The site on this rhodanese domain-containing protein from Pseudomonadota posed a problem of mixed chemistry. A helical stretch rich in valine, methionine and isoleucine lay among loops bearing aromatic rings, arginines and carboxylates, so a binder had to cover nonpolar surface while accommodating nearby charges. All structures and outcomes described here were computed from modelled interfaces, and none was measured.

The target sequence was: MSCFHRLHVELMGKSNPQVCGVSRLTAEPISIGARQAWSLMQAETSAKLIDTRSTVEYVMIGHPQGAVHIPWQDDPDWACNPRFTEDIQSLIADDEDKTDGGHSPPILLICRCGERSLEAGKRLMADGLENVYNVESGFEGPLDDKRQRSSVSGWRFDGLPWQQF

The starting design, a 73-residue minibinder, was: GESTYERLRRYKKRLTKKYGINFAASFDKIERLAEETGIIDPDDFVERYAEEVGIADPDDLEVVKSYFQSLQQ

Backbone model:
């Protein structure tokens, strides 16, 4: 059960100490299934579902209903988005104040199969945001042994609402 | 100029007209060819994809390149 691109990495004996500037000791977001994420969004109107995929994926493949698109890596340089935390903080501020006792709204991150959004969530937590979740298996889910997606797990496999342009 | 969303939306509309509703099969082919060839360089991949599929339209190949790069992330 893997995302795509299973070959590539030189994983023999050496680790890459820097992955888009996120420390290996950074706290991790809470792991959550797609159905649980959807239920949380229904229960908490302040919750934000963030689609962290590239623009080509968001537009061409489709995306979860209600997601706000803030890519973690995208054209043209595919570097990790240096404004990622700031853009999410702006999104939260624009939804305006809720209560003065304000607890952080849930921030739910989703990508293709859960790997990029995990990395993005670590960045948010390193920058001090709380209540951060990573959607396991993402939107499309991992490839199965027949090289098909959305056949094992993920937002589409669970039958949750999604849309295309 | 034109935003990335607007450009991709326009390309999606054109691709749907050109290949029908089932252009998802084209994206499966991108993923399969990328794994089969092991090509890492996006320009080399697009060149191989264009030869394999017989596509010469630069706008279509730009979308192929972007999707291929998304697979490497």
């Amino acid at each position: 059960m893997s995302c795509f691109h299973r070959l590539h990495v030189e994983l023999m004996g050496k680790s890459n100490p820097q992955v888009c500037g996120v420390s290996r000791l950074t706290a991790e977001p809470i792991s959550i299934g797609a159905r649980q994420a959807w239920s949380l969004m229904q229960a908490e109107t302040s919750a934000k579902l963030i689609d962290t995929r590239s623009t080509v994926e968001y537009v061409m493949i489709g995306h979860p209903q209600g997601a706000v698109h803030i890519p973690w890596q995208d054209d043209p340089d595919w570097a990790c988005n240096p404004r990622f935390t700031e853009d999410i903080q702006s999104l939260i501020a624009d939804d305006e104040d809720k209560t003065d006792g304000g607890h952080s709204p849930p921030i739910l991150l989703i990508c293709r199969c859960g790997e990029r959004s995990l990395e993005a969530g670590k960045r948010l937590m390193a920058d001090g945001l709380e209540n951060v979740y990573n959607v396991e298996s993402g939107f499309e889910g991992p490839l199965d042994d027949k090289r098909q997606r959305s056949s094992v797990s993920g937002w589409r496999f669970d039958g949750l609402p999604w849309q295309q342009f | 100029g034109e935003s990335t969303y607007e450009r991709l939306r326009r390309y999606k509309k054109r691709l749907t007209k050109k290949y029908g509703i089932n252009f998802a099969a084209s994206f499966d082919k991108i993923e399969r060819l990328a794994e089969e060839t092991g090509i890492i360089d996006p320009d080399d991949f697009v060149e191989r994809y264009a030869e394999e599929v017989g596509i010469a339209d630069p706008d279509d190949l730009e979308v192929v390149k972007s999707y291929f790069q998304s697979l490497q992330q």

Its first helix lay against target T55, V56, V59 and M60. Its second met target F4, I61, R147 and R149, and its fourth reached target V56, E57, D75, W78 and R112. Each variant was compared with the baseline, the best design up to that point.

The L15F variant was predicted to perform far worse than the baseline. Binder L15, in the first helix, had made no lasting contact with the target, yet with phenylalanine there no reliable pose emerged. The ring may have disturbed the binder's own packing, but the contacts offered no explanation.

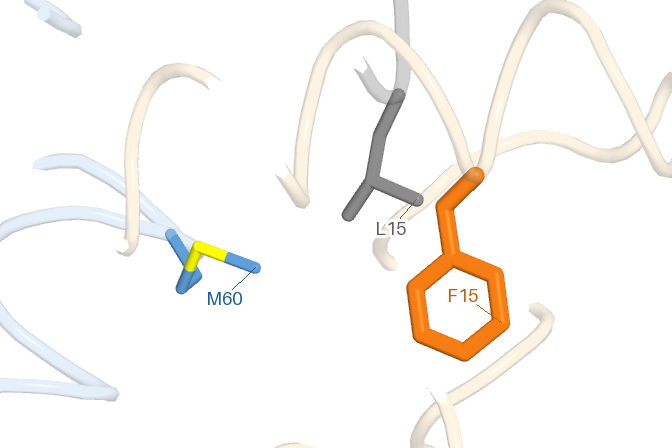
L15F near target M60, with the old side chain in gray, the new one in orange and target residues in blue. Only one of the repeated predictions is pictured each time, with dashes for its possible hydrogen bonds; some don't hold up in repeat predictions, and the text doesn't count them.

For K12L, predicted binding strength was far lower. Binder K12, in the first helix, had rested on target M60 and hydrogen-bonded to the backbone of V59 and M60. Leucine cannot donate such bonds, which probably explained why the variant could not be placed with confidence.

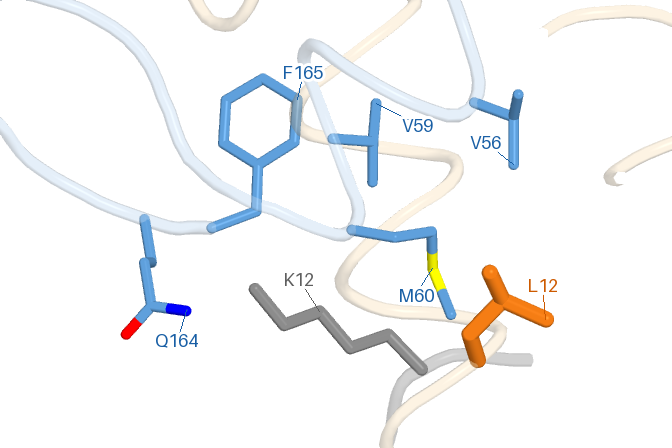
K12L laid onto the earlier pose, near target V59, M60 and F165.

With R9K, I40F and L71Q together, affinity was expected to decrease. Binder K9 kept the arginine's contact with target F165, while F40, in a loop, lay against target H5, L7 and H8. Binder position 71 exchanged packing on target F4 for hydrogen bonds to R112. The pose moved, and binder F27 left target M60 and I61. The new contacts apparently did not repay those lost, though no single substitution could be blamed.

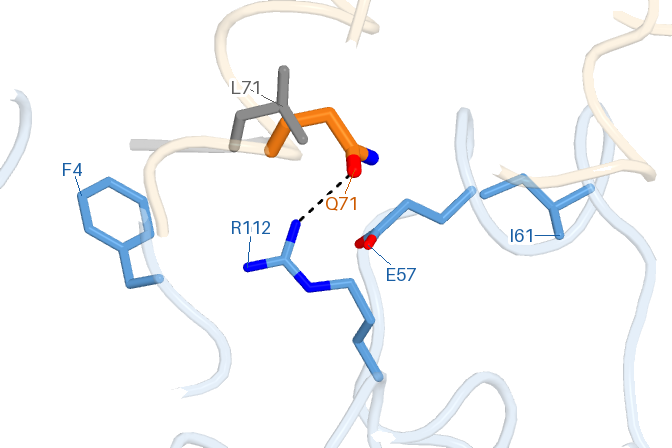
L71Q with target F4, E57, I61 and R112.

Following A34L, the modelled complex was far less stable. Binder A34, in the second helix, had sat against target F4, and the leucine form found no dependable pose. The space beside that ring probably suited only a small side chain.

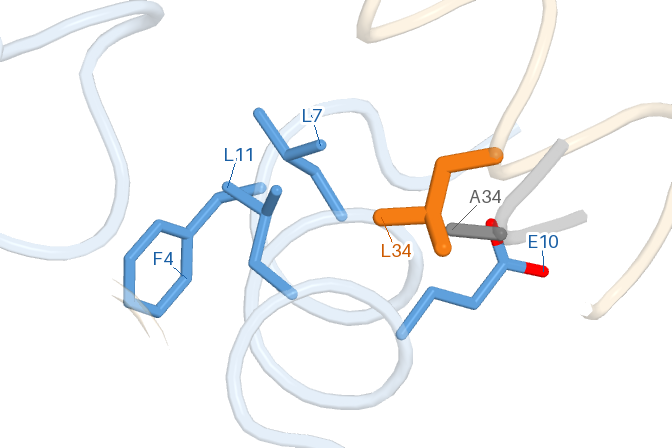
A34L beside target F4, L7 and L11.

Q69M was predicted to do little to binding. Binder Q69, in the fourth helix, had both lain against target W78 and hydrogen-bonded to it. Methionine preserved only the packing, suggesting that covering the indole was sufficient. The baseline was retained.

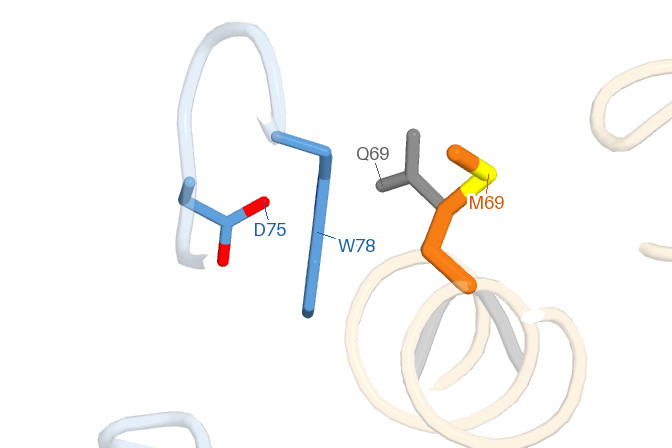
Q69M with target D75 and W78.

The variant combining L8R, K12W and S70F was computed to associate far less readily. Binder L8 had covered target T55, V56 and V59, whereas arginine kept only T55 and paired with D75. Binder W12 spread over the nonpolar patch and bonded to target D75, but lacked the lysine's bonds to the backbone. Binder F70 lay on target Q73 and W78, giving up the serine's hydrogen bonds to R112. The binder was repositioned, and the individual effects could not be separated.

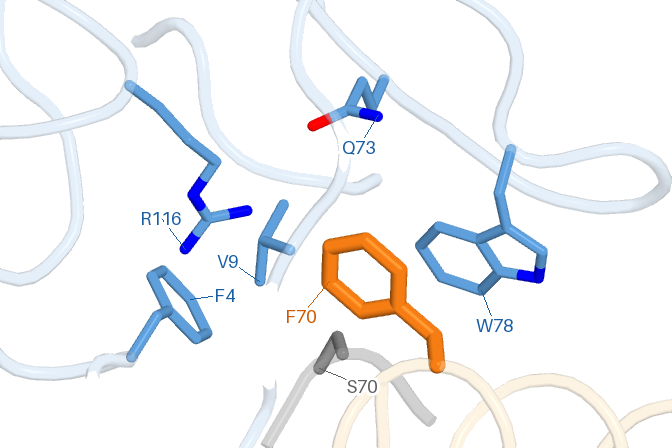
S70F with the old binder laid onto the new pose, near target Q73, W78 and R116.

The Y67M form performed worse than the baseline in the prediction. Binder Y67, in the fourth helix, had packed against target E57 and I61, while methionine lay on V56. Binder S70 also lost its hydrogen bonds to target R112, so the cost may have arisen partly through neighbouring residues.

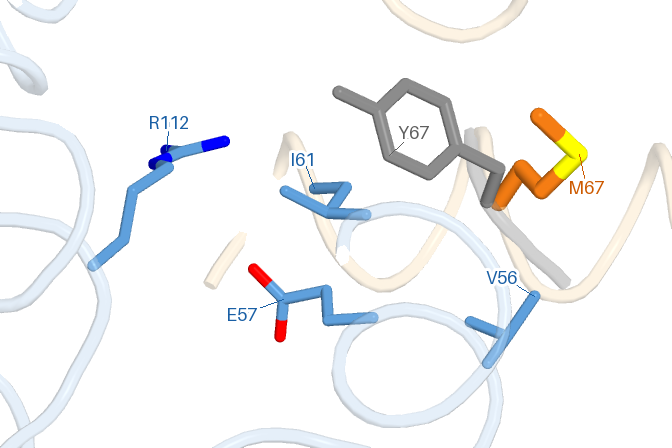
Y67M among target V56, E57, I61 and R112.

For K12L with K18Q and S66A, computed binding strength was far lower, and no credible pose was obtained. Binder K18 had lacked a persistent contact, whereas S66 had touched target V56 and hydrogen-bonded to D75, a bond unavailable to alanine. Since K12L alone had been as disruptive, little could be inferred about the other substitutions.

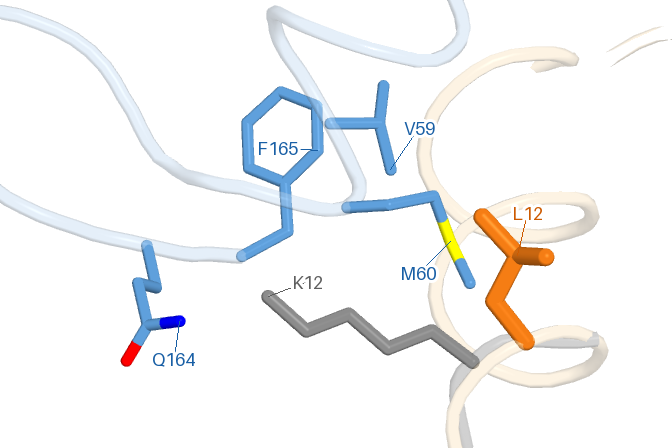
K12L, from the combined variant laid onto the earlier pose, near target V59, M60 and F165.

With Y67T, affinity was expected to stay about level. Threonine only grazed target V56 and M60, and the pose shifted. Binder F27 left target M60 and I61, but binder N22 bonded to target Q164 and binder E31 paired with target R147. These gains may have offset the losses, implying that the aromatic ring was not indispensable. The starting design remained the baseline.

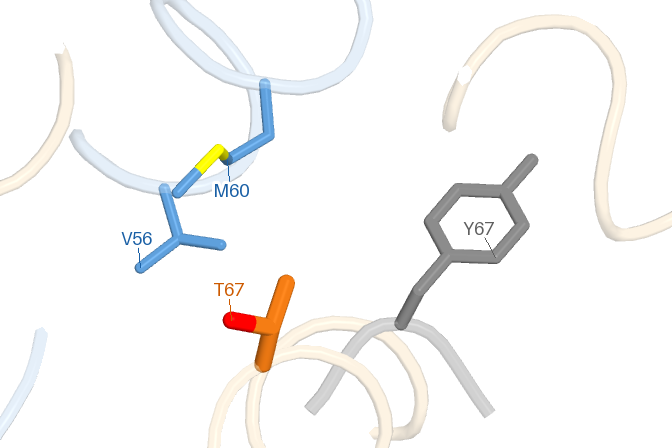
Y67T with the old binder laid onto the new pose, near target V56 and M60.

After S66Y, the predicted complex was far less stable. Tyrosine kept neither the serine's packing on target V56 nor its hydrogen bond to D75, and the binder shifted. The ring was probably too bulky for a position where a short hydroxyl side chain had fitted.

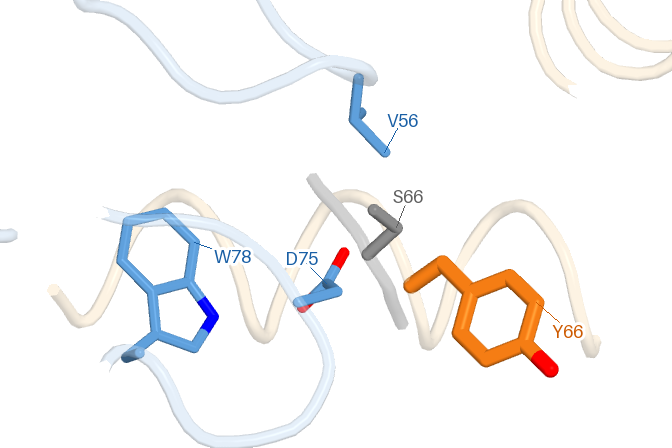
S66Y with target V56, D75 and W78.

Q72V was predicted to enhance binding. Near the end of the fourth helix, binder Q72 had merely brushed target H5, whereas valine packed against F4, a plausible match of nonpolar surfaces. The second helix also changed partners: binder F27 moved from target M60 and I61 to R147, binder S26 met target Q148, and the backbone of binder A24 bonded to target R156. This variant became the baseline.

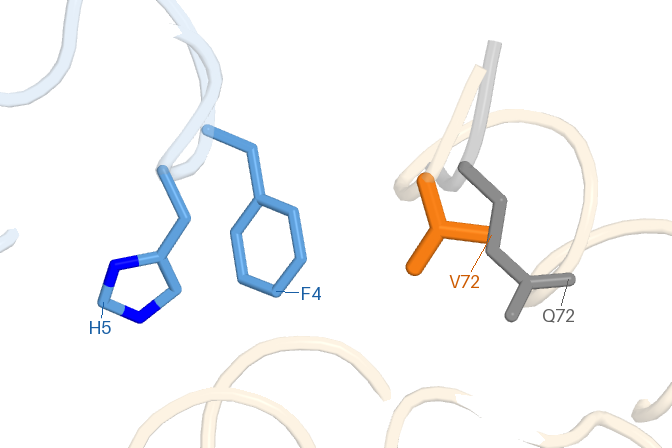
Q72V beside target F4 and H5.

The variant carrying Y5F, V63E and Y67F was modelled as associating far less readily, and its pose was uncertain. Binder Y5 had lain on target T55, Y58, V59 and F165 and hydrogen-bonded to H69, which phenylalanine could not do. V63E placed a charge near nonpolar target V56 and M60, while Y67F removed a hydroxyl from a ring that had rested on target I61. Any of these could have contributed.

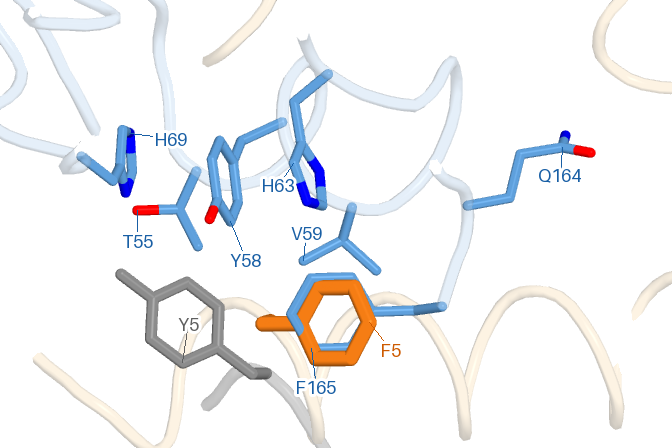
Y5F laid onto the earlier pose, near target T55, Y58, V59, H69 and F165.

The T4S form was predicted to perform better than the baseline and was carried forward. Threonine and serine, early in the first helix, both made only glancing contact with target T55. Binder L8 gained packing on target V56 as binder S66 lost it, but these small changes did not clearly account for the result.

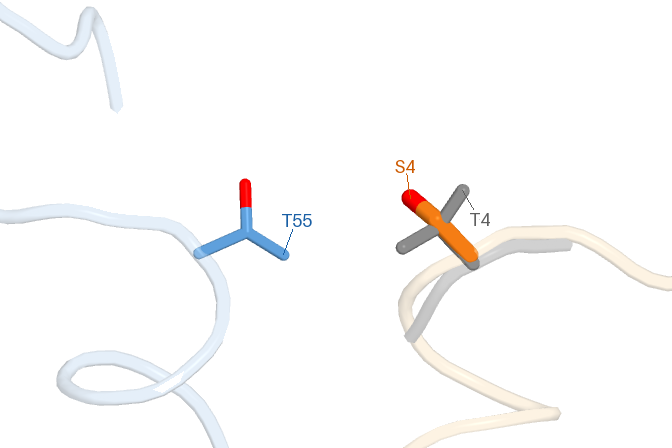
T4S next to target T55.

For A24L, modelled binding strength was far lower. Leucine, in the second helix, reached target I61, but the backbone hydrogen bond to R156 disappeared, as did the bonds from binder S26 to target Q148 and R149. The larger side chain probably held this part of the helix away from its polar partners.

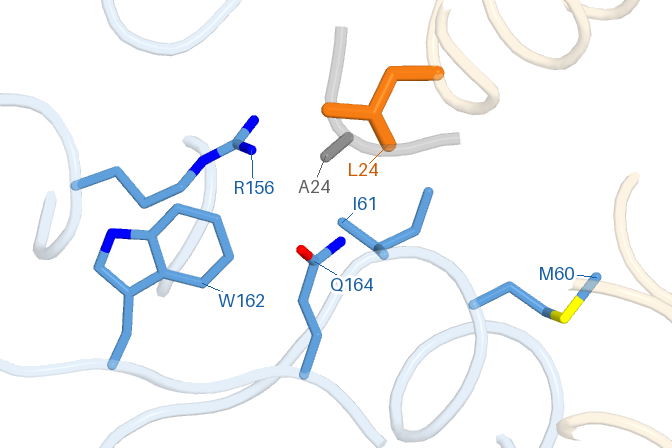
A24L with target M60, I61 and R156.

With E35G, affinity was expected to fall sharply. In the baseline, binder E35 had packed against target F4, R6 and L143, whereas glycine scarcely reached R147 and the pose moved. Glycine removed both contact surface and a negative charge near target arginines, and may also have loosened the second helix.

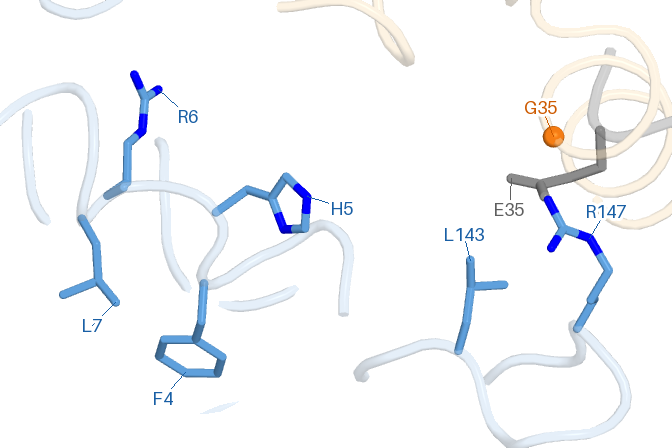
E35G with target F4, R6, L143 and R147.

Following R32Q, D60F and Y67L, the computed complex was more stable, and all three substitutions were kept. Binder Q32 lightly touched target R147, and position 60 had no regular target contact before or after. Binder L67 retained the tyrosine's packing on target V56 but released I61. Binder F27 now lay on target E57 and I61, and binder K12 regained its bond to the backbone of target V59, although binder A24 lost its bond to R156. Removing a positive charge near target arginines may have helped, but no substitution was tested alone.

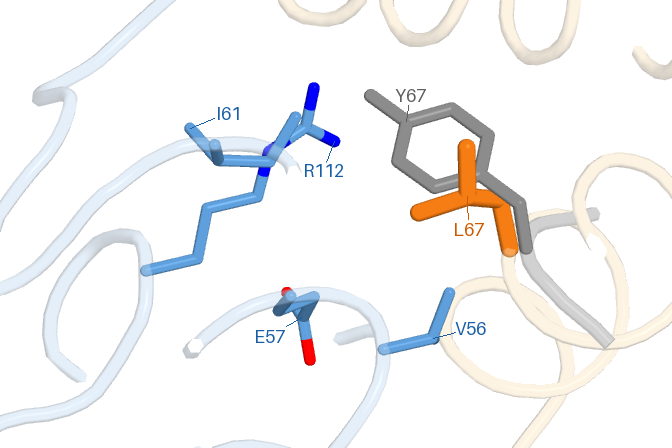
Y67L among target V56, E57, I61 and R112.

This variant was the best overall, with a confidently modelled interface and predicted binding far stronger than at the start. It carried T4S, R32Q, D60F, Y67L and Q72V, and its sequence was: GESSYERLRRYKKRLTKKYGINFAASFDKIEQLAEETGIIDPDDFVERYAEEVGIADPDFLEVVKSLFQSLVQ

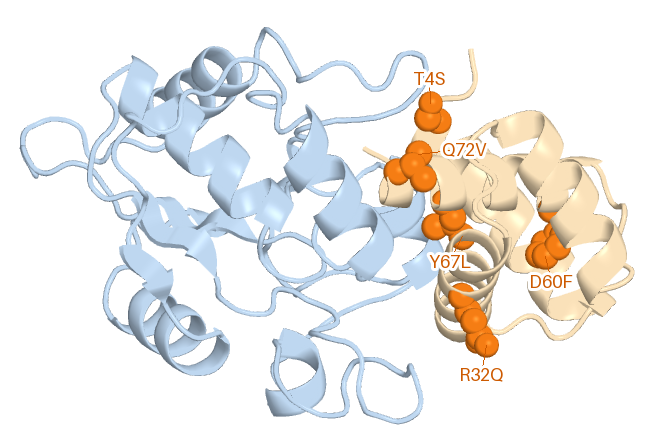
The final complex, with the target in pale blue, the binder in pale orange and side chains differing from the start as orange spheres.

Taken together, the predictions favored nonpolar cover for target V56, V59, M60 and I61, supplied by binder L8, F23, F27, V63 and L67, with L71 against target F4. Around it they favored precisely placed donors, above all binder K12 to the target backbone, alongside Y5 to target H69 and S66 to target D75. Binder carboxylates D28, E31 and E35 complemented target R112, R147 and R149, although D28 also lay near the like-charged target E140. Binder position 69 accepted glutamine or methionine against target W78, and position 67 did not require a ring. Valine at binder position 72 and serine at 4 were preferred, though valine's contact with target F4 did not persist in the final model. The predictions disfavored added bulk at binder positions 15, 24, 34 and 66, leucine at 12 and glycine at 35.